Interviewer: Which surface does this minibinder cover?

Designer: It lies across a GNAT family acetyltransferase from an unclassified Paenibacillus, covering a loop rich in aromatic residues, a helix near the C-terminus and a patch closer to the N-terminus. All structures and binding effects here are computed by a model, not measured.

Interviewer: The target sequence is MLLTTLNELDNSLWPLAKKLYEQSFPKQGRKPDAIINGMFRKMRCFLHTLADEGRVQAMALSGLTGGEKILLIDYIAVSEQRRGEGIGSQLIAAIEEWAQKCMQLDGLLIEVESEQNRINEQRIRFWERNGFTITDYEHSYIWVPEPYRAMYKPLSQENAWLGDGSGRQLFRYITAFHEKAYSKK

The starting binder is HNIERQRKAFEAAIDNGEDEFYSRFMYLGFAYDGTDDEEKKEKILEEAEELVEEFVEEHGDLLV

Predicted complex (target, then binder):
């Protein structure tokens, strides 16, 4: 399958990827359309797809934070019909190669729900198998009941962005990204 | 400031598809979570309370 990375929400690939995004995330669990559109206008954001035979099999939405040196992967989705085939790992590996070689970024960053249950633990193990490291700091958003932890993957020798390694600094990058995404400016 | 009342308004905005209010709440929440400055946190909570009052005026039946 071929990776395509766009810095815009186009009229051909985005509609296909959007269907997968909406199938994978309930409306309450995703950014509204107006916010997604604004992100690509205001910030350095990317649409990533893996496609074969004209069909989008996986998608991700990402953007730069940490002084434009860290890629936050905001959403990732795999076709329900193709789950269990390692396509999610293929997309992550392709994004990593692009981020390192084409963009010369210092790291990948995600956040995961950290409440101890089977689903969350399974998701964390998936990211760990893909070379991400979970951090100890558990972040609580002011009005959201679910706690979160950051996970990261270094892409260069530069590691000052990790701070003390606890995940607190990583959440400064995560919250700064989301704050800008939701800003009206 | 009444955090529980703010949370209930936020949840009502989510549950009822009030995307504009939801987005404004999300902005304030991330701004609050993204600073250690207590004066700035206090200002954000004041803005959140004003947003709750606006939401109640428009959609107060959703909080019951």
């Amino acid at each position: 399958m071929l990776l395509t990375t766009l810095n815009e929400l186009d009229n051909s690939l985005w509609p296909l990827a959007k269907k997968l995004y909406e199938q994978s995330f309930p409306k309450q669990g995703r950014k509204p359309d107006a916010i997604i559109n604004g992100m690509f206008r205001k910030m350095r954001c990317f649409l990533h797809t893996l496609a074969d035979e004209g069909r989008v099999q996986a998608m991700a939405l990402s953007g730069l934070t940490g002084g434009e040196k860290i890629l936050l992967i905001d959403y990732i989705a795999v076709s329900e019909q193709r789950r269990g085939e390692g396509i999610g790992s293929q997309l992550i590996a392709a994004i990593e190669e692009w981020a390192q070689k084409c963009m010369q970024l210092d790291g990948l960053l995600i956040e995961v729900e950290s409440e101890q249950n089977r689903i969350n633990e399974q998701r964390i193990r998936f990211w760990e198998r893909n070379g991400f490291t979970i951090t100890d700091y558990e972040h609580s958003y002011i009005w959201v009941p679910e706690p979160y932890r950051a996970m990261y993957k270094p892409l260069s020798q530069e590691n000052a962005w990790l701070g003390d390694g606890s995940g607190r600094q990583l959440f400064r990058y995560i919250t700064a990204f989301h704050e800008k995404a939701y800003s009206k400016k | 400031h009444n955090i529980e009342r703010q949370r209930k308004a936020f949840e009502a905005a989510i549950d009822n598809g009030e995307d504009e209010f939801y987005s404004r709440f999300m902005y304030l929440g991330f701004a609050y979570d993204g600073t250690d400055d207590e004066e700035k946190k206090e200002k954000i909570l004041e803005e959140a309370e004003e947003l709750v009052e606006e939401f109640v005026e428009e959609h107060g039946d959703l909080l019951v």

How do they meet?

Designer: The binder's first helix lies against target I142, W143 and V144. Its second runs from target K27 and P32 along the helix bearing R172, H178, E179 and Y182, and its third reaches W143. Each step is compared with the best design so far.

Interviewer: The first step changes the binder's D to S at position 19, E to Q at 20, F to V at 25 and D to N at 36. What happens?

Designer: Predicted affinity falls. Binder D19 loses its salt bridge to target K27, and in the binder's loop, the D36 salt bridge to target R172 becomes a neutral hydrogen bond. V25 still meets target W143, so the lost charge pairs may be the cost.

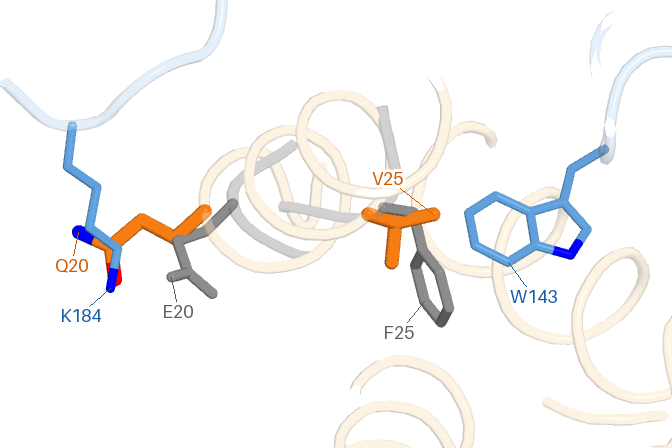
Binder F to V at position 25 and E to Q at 20 are shown with target W143 and K184, with old side chains gray, new ones orange and target residues blue. Each close-up shows one of several predicted models, with close polar atoms joined by dashes; the text goes by what most predictions agree on, which may be fewer bonds.

Interviewer: And R to L at position 7, with D to N at 36?

Designer: That ranks lower. L7, in the first helix, still rests on target W143, but binder Q6 loses its hydrogen bond to that ring, and N36 only grazes target R172. Either loss could matter.

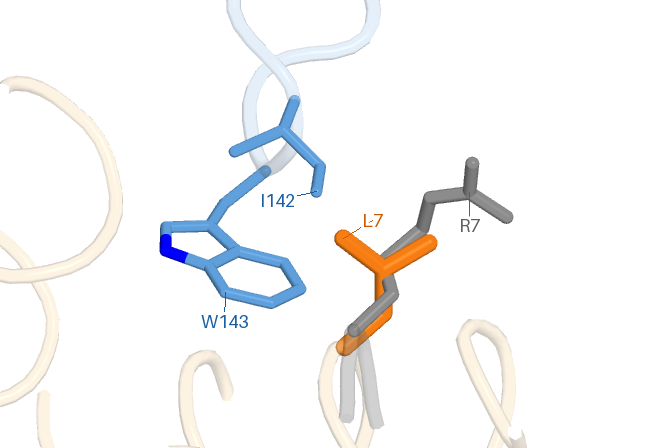
R to L at position 7, with target I142 and W143.

Interviewer: What about R to K at position 7, F to L at 10, F to Y at 25 and A to V at 48?

Designer: Predicted affinity falls sharply. Binder positions 3, 6, 7 and 10 all let go of the target loop. Y25 adds a backbone hydrogen bond to target W143, apparently too little to replace the first helix's grip.

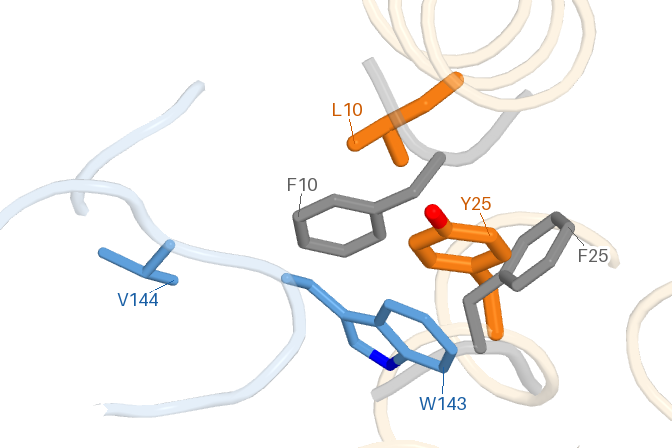
F to Y at position 25 and F to L at 10, with target W143 and V144.

Interviewer: Next come R to I at position 7, F to A at 30, D to E at 33 and A to S at 48.

Designer: The predicted effect is strongly negative. Binder F30, in the second helix, sits among target Y141, H178, E179 and Y182, and alanine cannot reach either tyrosine. Position 33 also loses its hydrogen bond to the target's I142 backbone, so the blame may be shared.

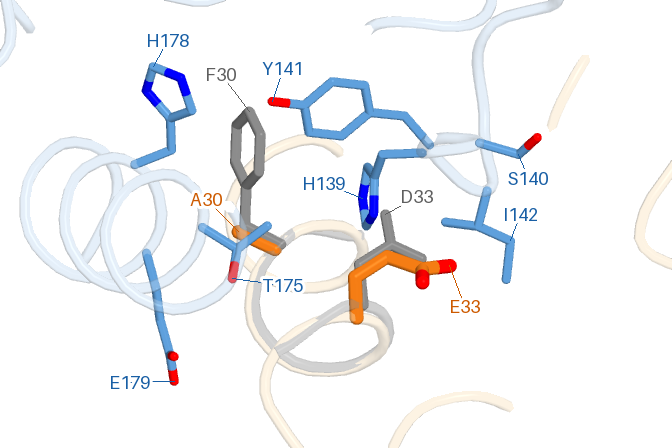
D to E at position 33 and F to A at 30, with target H139 to I142, H178 and E179.

Interviewer: And R to Y at position 7, D to A at 19, M to Y at 26 and F to M at 30?

Designer: They are predicted to weaken binding greatly. Y7 adds contact with target P145, but A19 loses target K27 and P32, and M30 misses Y182. A flexible chain may fill that site less well than a flat ring.

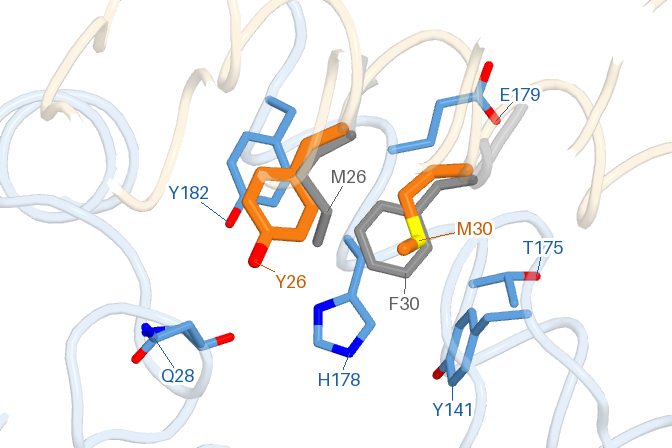
F to M at position 30 and M to Y at 26, with target Y141, H178, E179 and Y182.

Interviewer: How about S to H at position 23 and D to N at 33?

Designer: Predicted affinity is essentially unchanged, so neither is kept. H23 covers target I35 and Y182 as serine did. N33 keeps the bond to the target's I142 backbone and adds bonds to S140 and R172, suggesting that a charge is dispensable here.

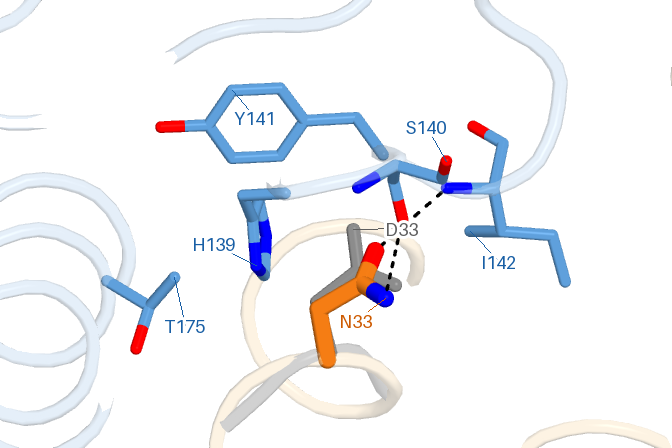
D to N at position 33, with target H139 to I142.

Interviewer: What of D to E at position 33 and L to Y at 45?

Designer: This pair ranks lower. E33 still bonds to the target's I142 backbone and now to H139, while Y45, in the third helix, makes no lasting contact. Binder Q6 loses its bond to W143, but the cause is unclear.

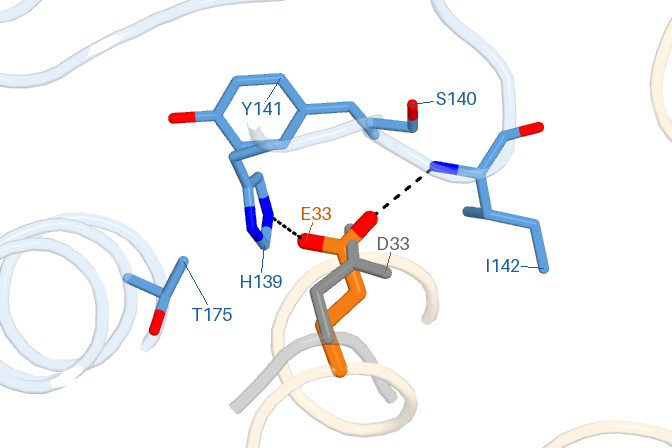
D to E at position 33, with target H139 to I142.

Interviewer: Then L to F at position 28 and A to P at 31?

Designer: Predicted affinity drops steeply, and the model cannot place the binder reliably. A31 faced target E179 from within the second helix. Proline lacks the backbone NH a helix needs, so distortion is plausible, though the pair is not separated.

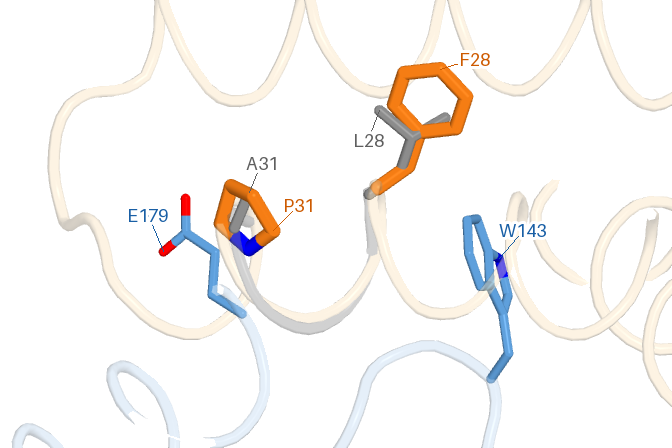
A to P at position 31 and L to F at 28, with target W143 and E179.

Interviewer: And R to V at position 7, D to V at 19, D to Q at 33 and A to Y at 48?

Designer: The variant ranks far lower. Q33 bonds to the target loop's backbone, but V7 and Y48 both lose target W143, as does the Q6 hydrogen bond, and V19 loses K27. Uncovering the tryptophan probably contributes.

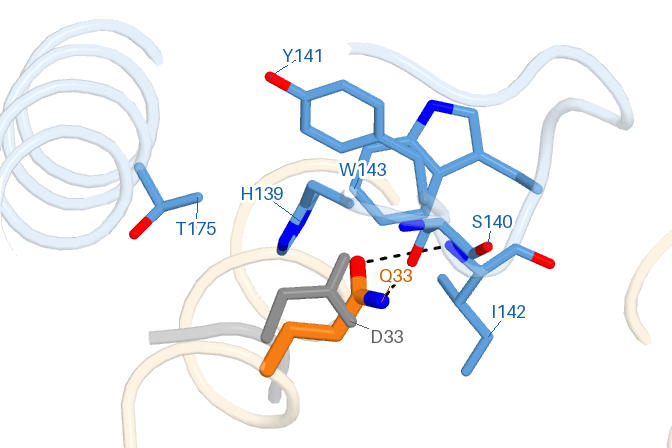
D to Q at position 33, with target H139 to W143.

Interviewer: What follows from Y to A at position 22, F to E at 25, L to F at 28 and G to F at 34?

Designer: A large fall in predicted affinity. A22 leaves target P32, and binder F10 comes off W143. F34 reaches target T175 and A176 but gives up glycine's backbone bond to R172, perhaps because its bulk holds the helix end away.

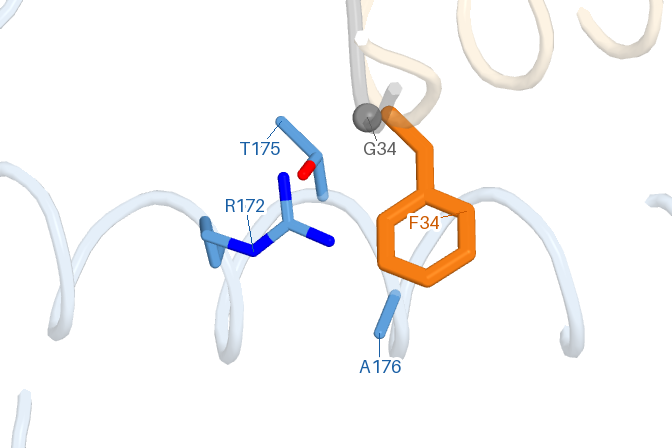
G to F at position 34, with target R172, T175 and A176.

Interviewer: Now Q to L at position 6, K to R at 8, S to N at 23 and M to S at 26.

Designer: These are predicted to weaken binding. Leucine touches target W143 but cannot hydrogen bond to it, and binder F25 loses that ring too. R8 stays clear of the target. Binder Y22 gains a bond to target Y182, apparently without compensating.

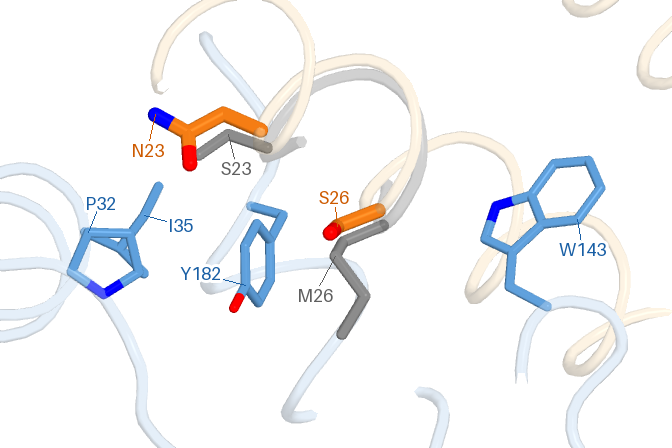
S to N at position 23 and M to S at 26, with target P32, I35, W143 and Y182.

Interviewer: How do Y to L at position 27, A to Y at 31, D to M at 33 and A to L at 48 fare?

Designer: They rank much lower, with no trustworthy pose to read. The mutations remove the ring lying on target E179, Y182 and S183, along with the polar group that bonded to I142. Either could unsettle the interface.

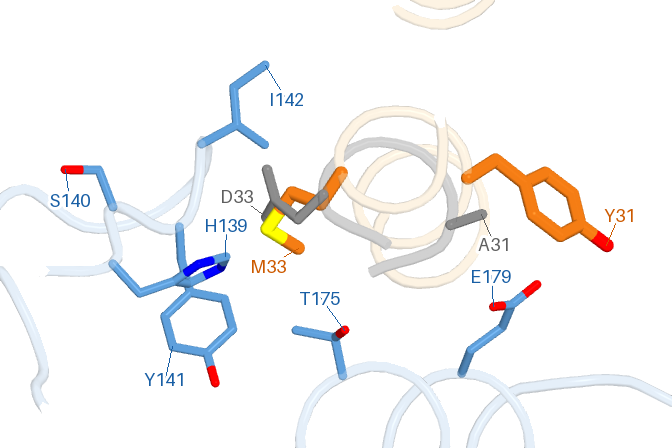
D to M at position 33 and A to Y at 31, with target H139 to I142 and E179.

Interviewer: And Y to H at position 27, Y to W at 32, D to Y at 33 and L to F at 45?

Designer: The predicted effect is heavily negative. Yet H27 and W32 keep their target partners, and Y33 additionally reaches S140 and T175. The contacts do not explain this result.

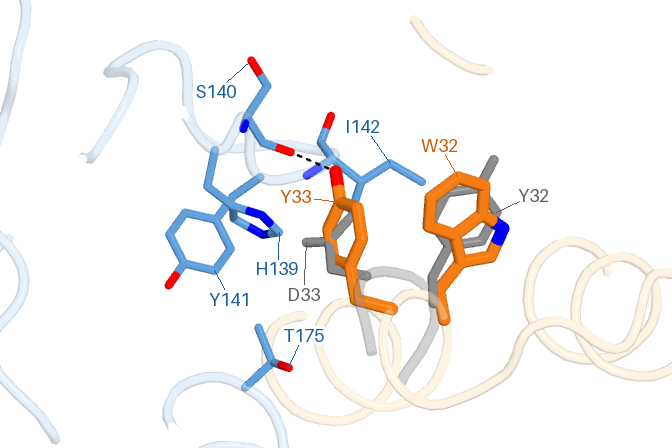
D to Y at position 33 and Y to W at 32, with target H139 to I142 and T175.

Interviewer: What about Y to Q at position 27, F to Y at 30, A to Y at 31 and G to Q at 34?

Designer: Predicted affinity falls a long way. Q27 holds target Y182 but loses E179 and S183, and Q34 trades R172 for T175 and A176. Y30 keeps its neighbours, but binder D33 loses its bond to I142, suggesting a shifted fit.

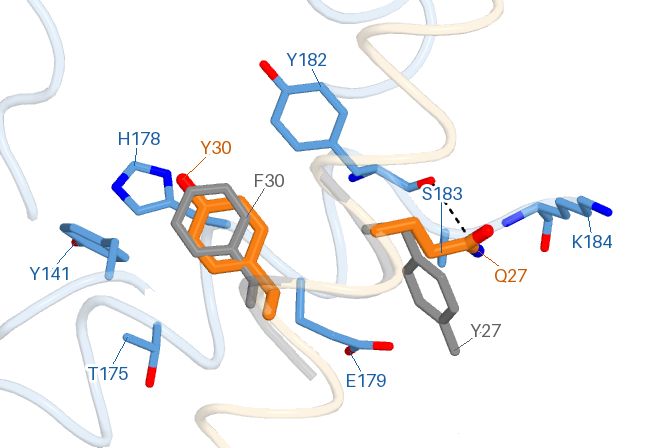
F to Y at position 30 and Y to Q at 27, with target Y141, H178, E179 and Y182 to K184.

Interviewer: And F to Y at position 10, S to N at 23, M to S at 26 and A to K at 31?

Designer: Predicted affinity rises, and all four carry forward. Y10 stays on target W143, and binder Y22 gains packing and a hydrogen bond with Y182, perhaps using room left by methionine. K31 lies against target E179, a complementary charge, though no salt bridge appears. N23 and S26 also occurred in a lower-ranked variant, so context matters and no single mutation earns the credit.

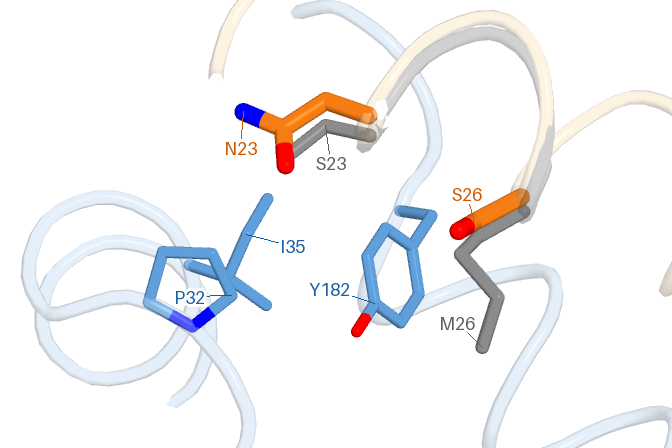
S to N at position 23 and M to S at 26, with target P32, I35 and Y182.

Interviewer: Then I to V at position 3 and D to L at 19?

Designer: The pair is predicted to strengthen binding and joins the best design so far. Both old side chains had become marginal contacts. Now V3 sits on target I142 and L19 on P32, each a nonpolar match. Binder D15 gains a backbone bond to target K27, while Y22 releases Y182.

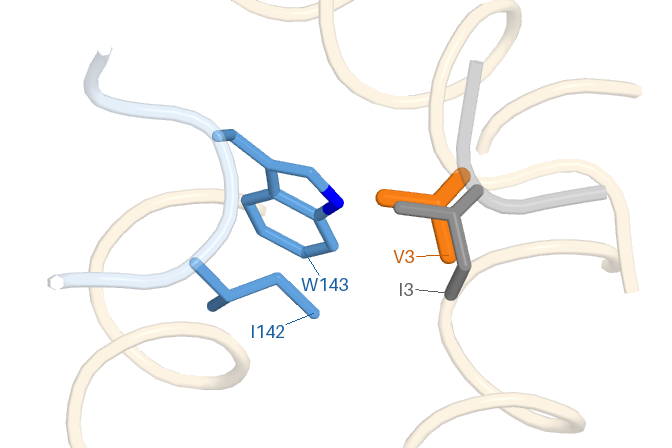
I to V at position 3, with target I142 and W143.

Interviewer: And Y to V at position 10, D to E at 15, L to V at 28 and D to S at 36?

Designer: That ranks far lower, and its pose is uncertain. It removes a ring from target W143 and the charge paired with R172, and lengthens the side chain bonded to Q28. Any of these could contribute.

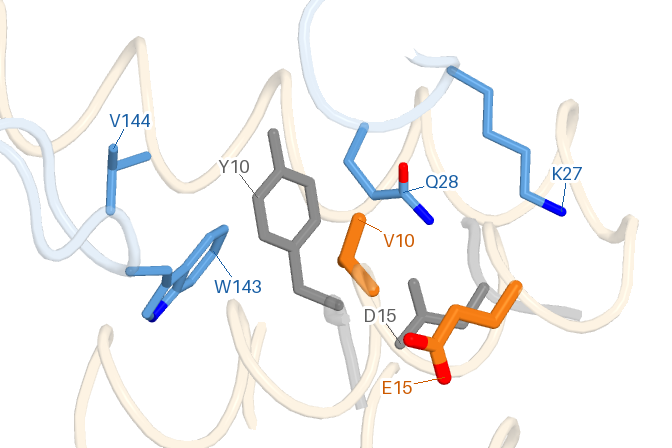
D to E at position 15 and Y to V at 10, laid onto the earlier design's pose, with target K27, Q28, W143 and V144.

Interviewer: Which design comes out best?

Designer: The one with V3, Y10, L19, N23, S26 and K31. It ranks higher than the start, with a confidently predicted interface, and reads HNVERQRKAYEAAIDNGELEFYNRFSYLGFKYDGTDDEEKKEKILEEAEELVEEFVEEHGDLLV

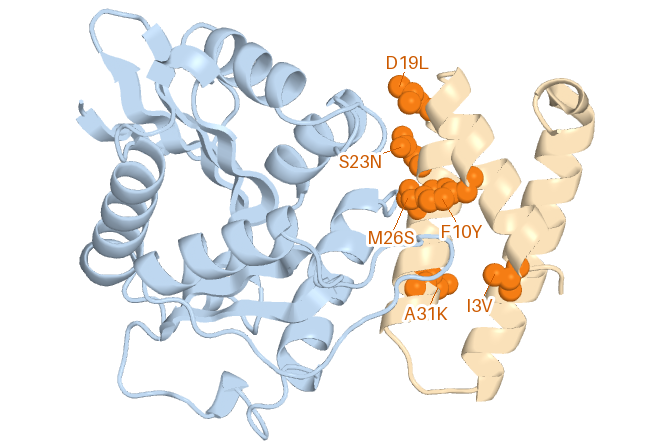
The final complex, with the target pale blue, the binder pale orange and side chains that differ from the start as orange spheres.

Interviewer: So what does this target want from a binder?

Designer: The predictions favor surrounding target W143 with binder Q6 as a hydrogen-bonding partner, R7, aromatic rings at 10 and 25, and a small residue at 48. Along the target's C-terminal helix, they favor Y27 and F30 for packing, K31 beside E179, and G34 and an acidic D36 at R172. Position 33 suits a short polar side chain, D or N, that bonds to the I142 backbone. Nonpolar V3 and L19 suit target I142 and P32, with D15 bonding to K27 and Q28.

They disfavor stripping contacts from W143, shrinking the rings at 27 and 30, proline in the second helix, and bulk at 34. Since the mutations came in groups, these preferences are inferences, and extra contacts alone do not ensure higher predicted affinity.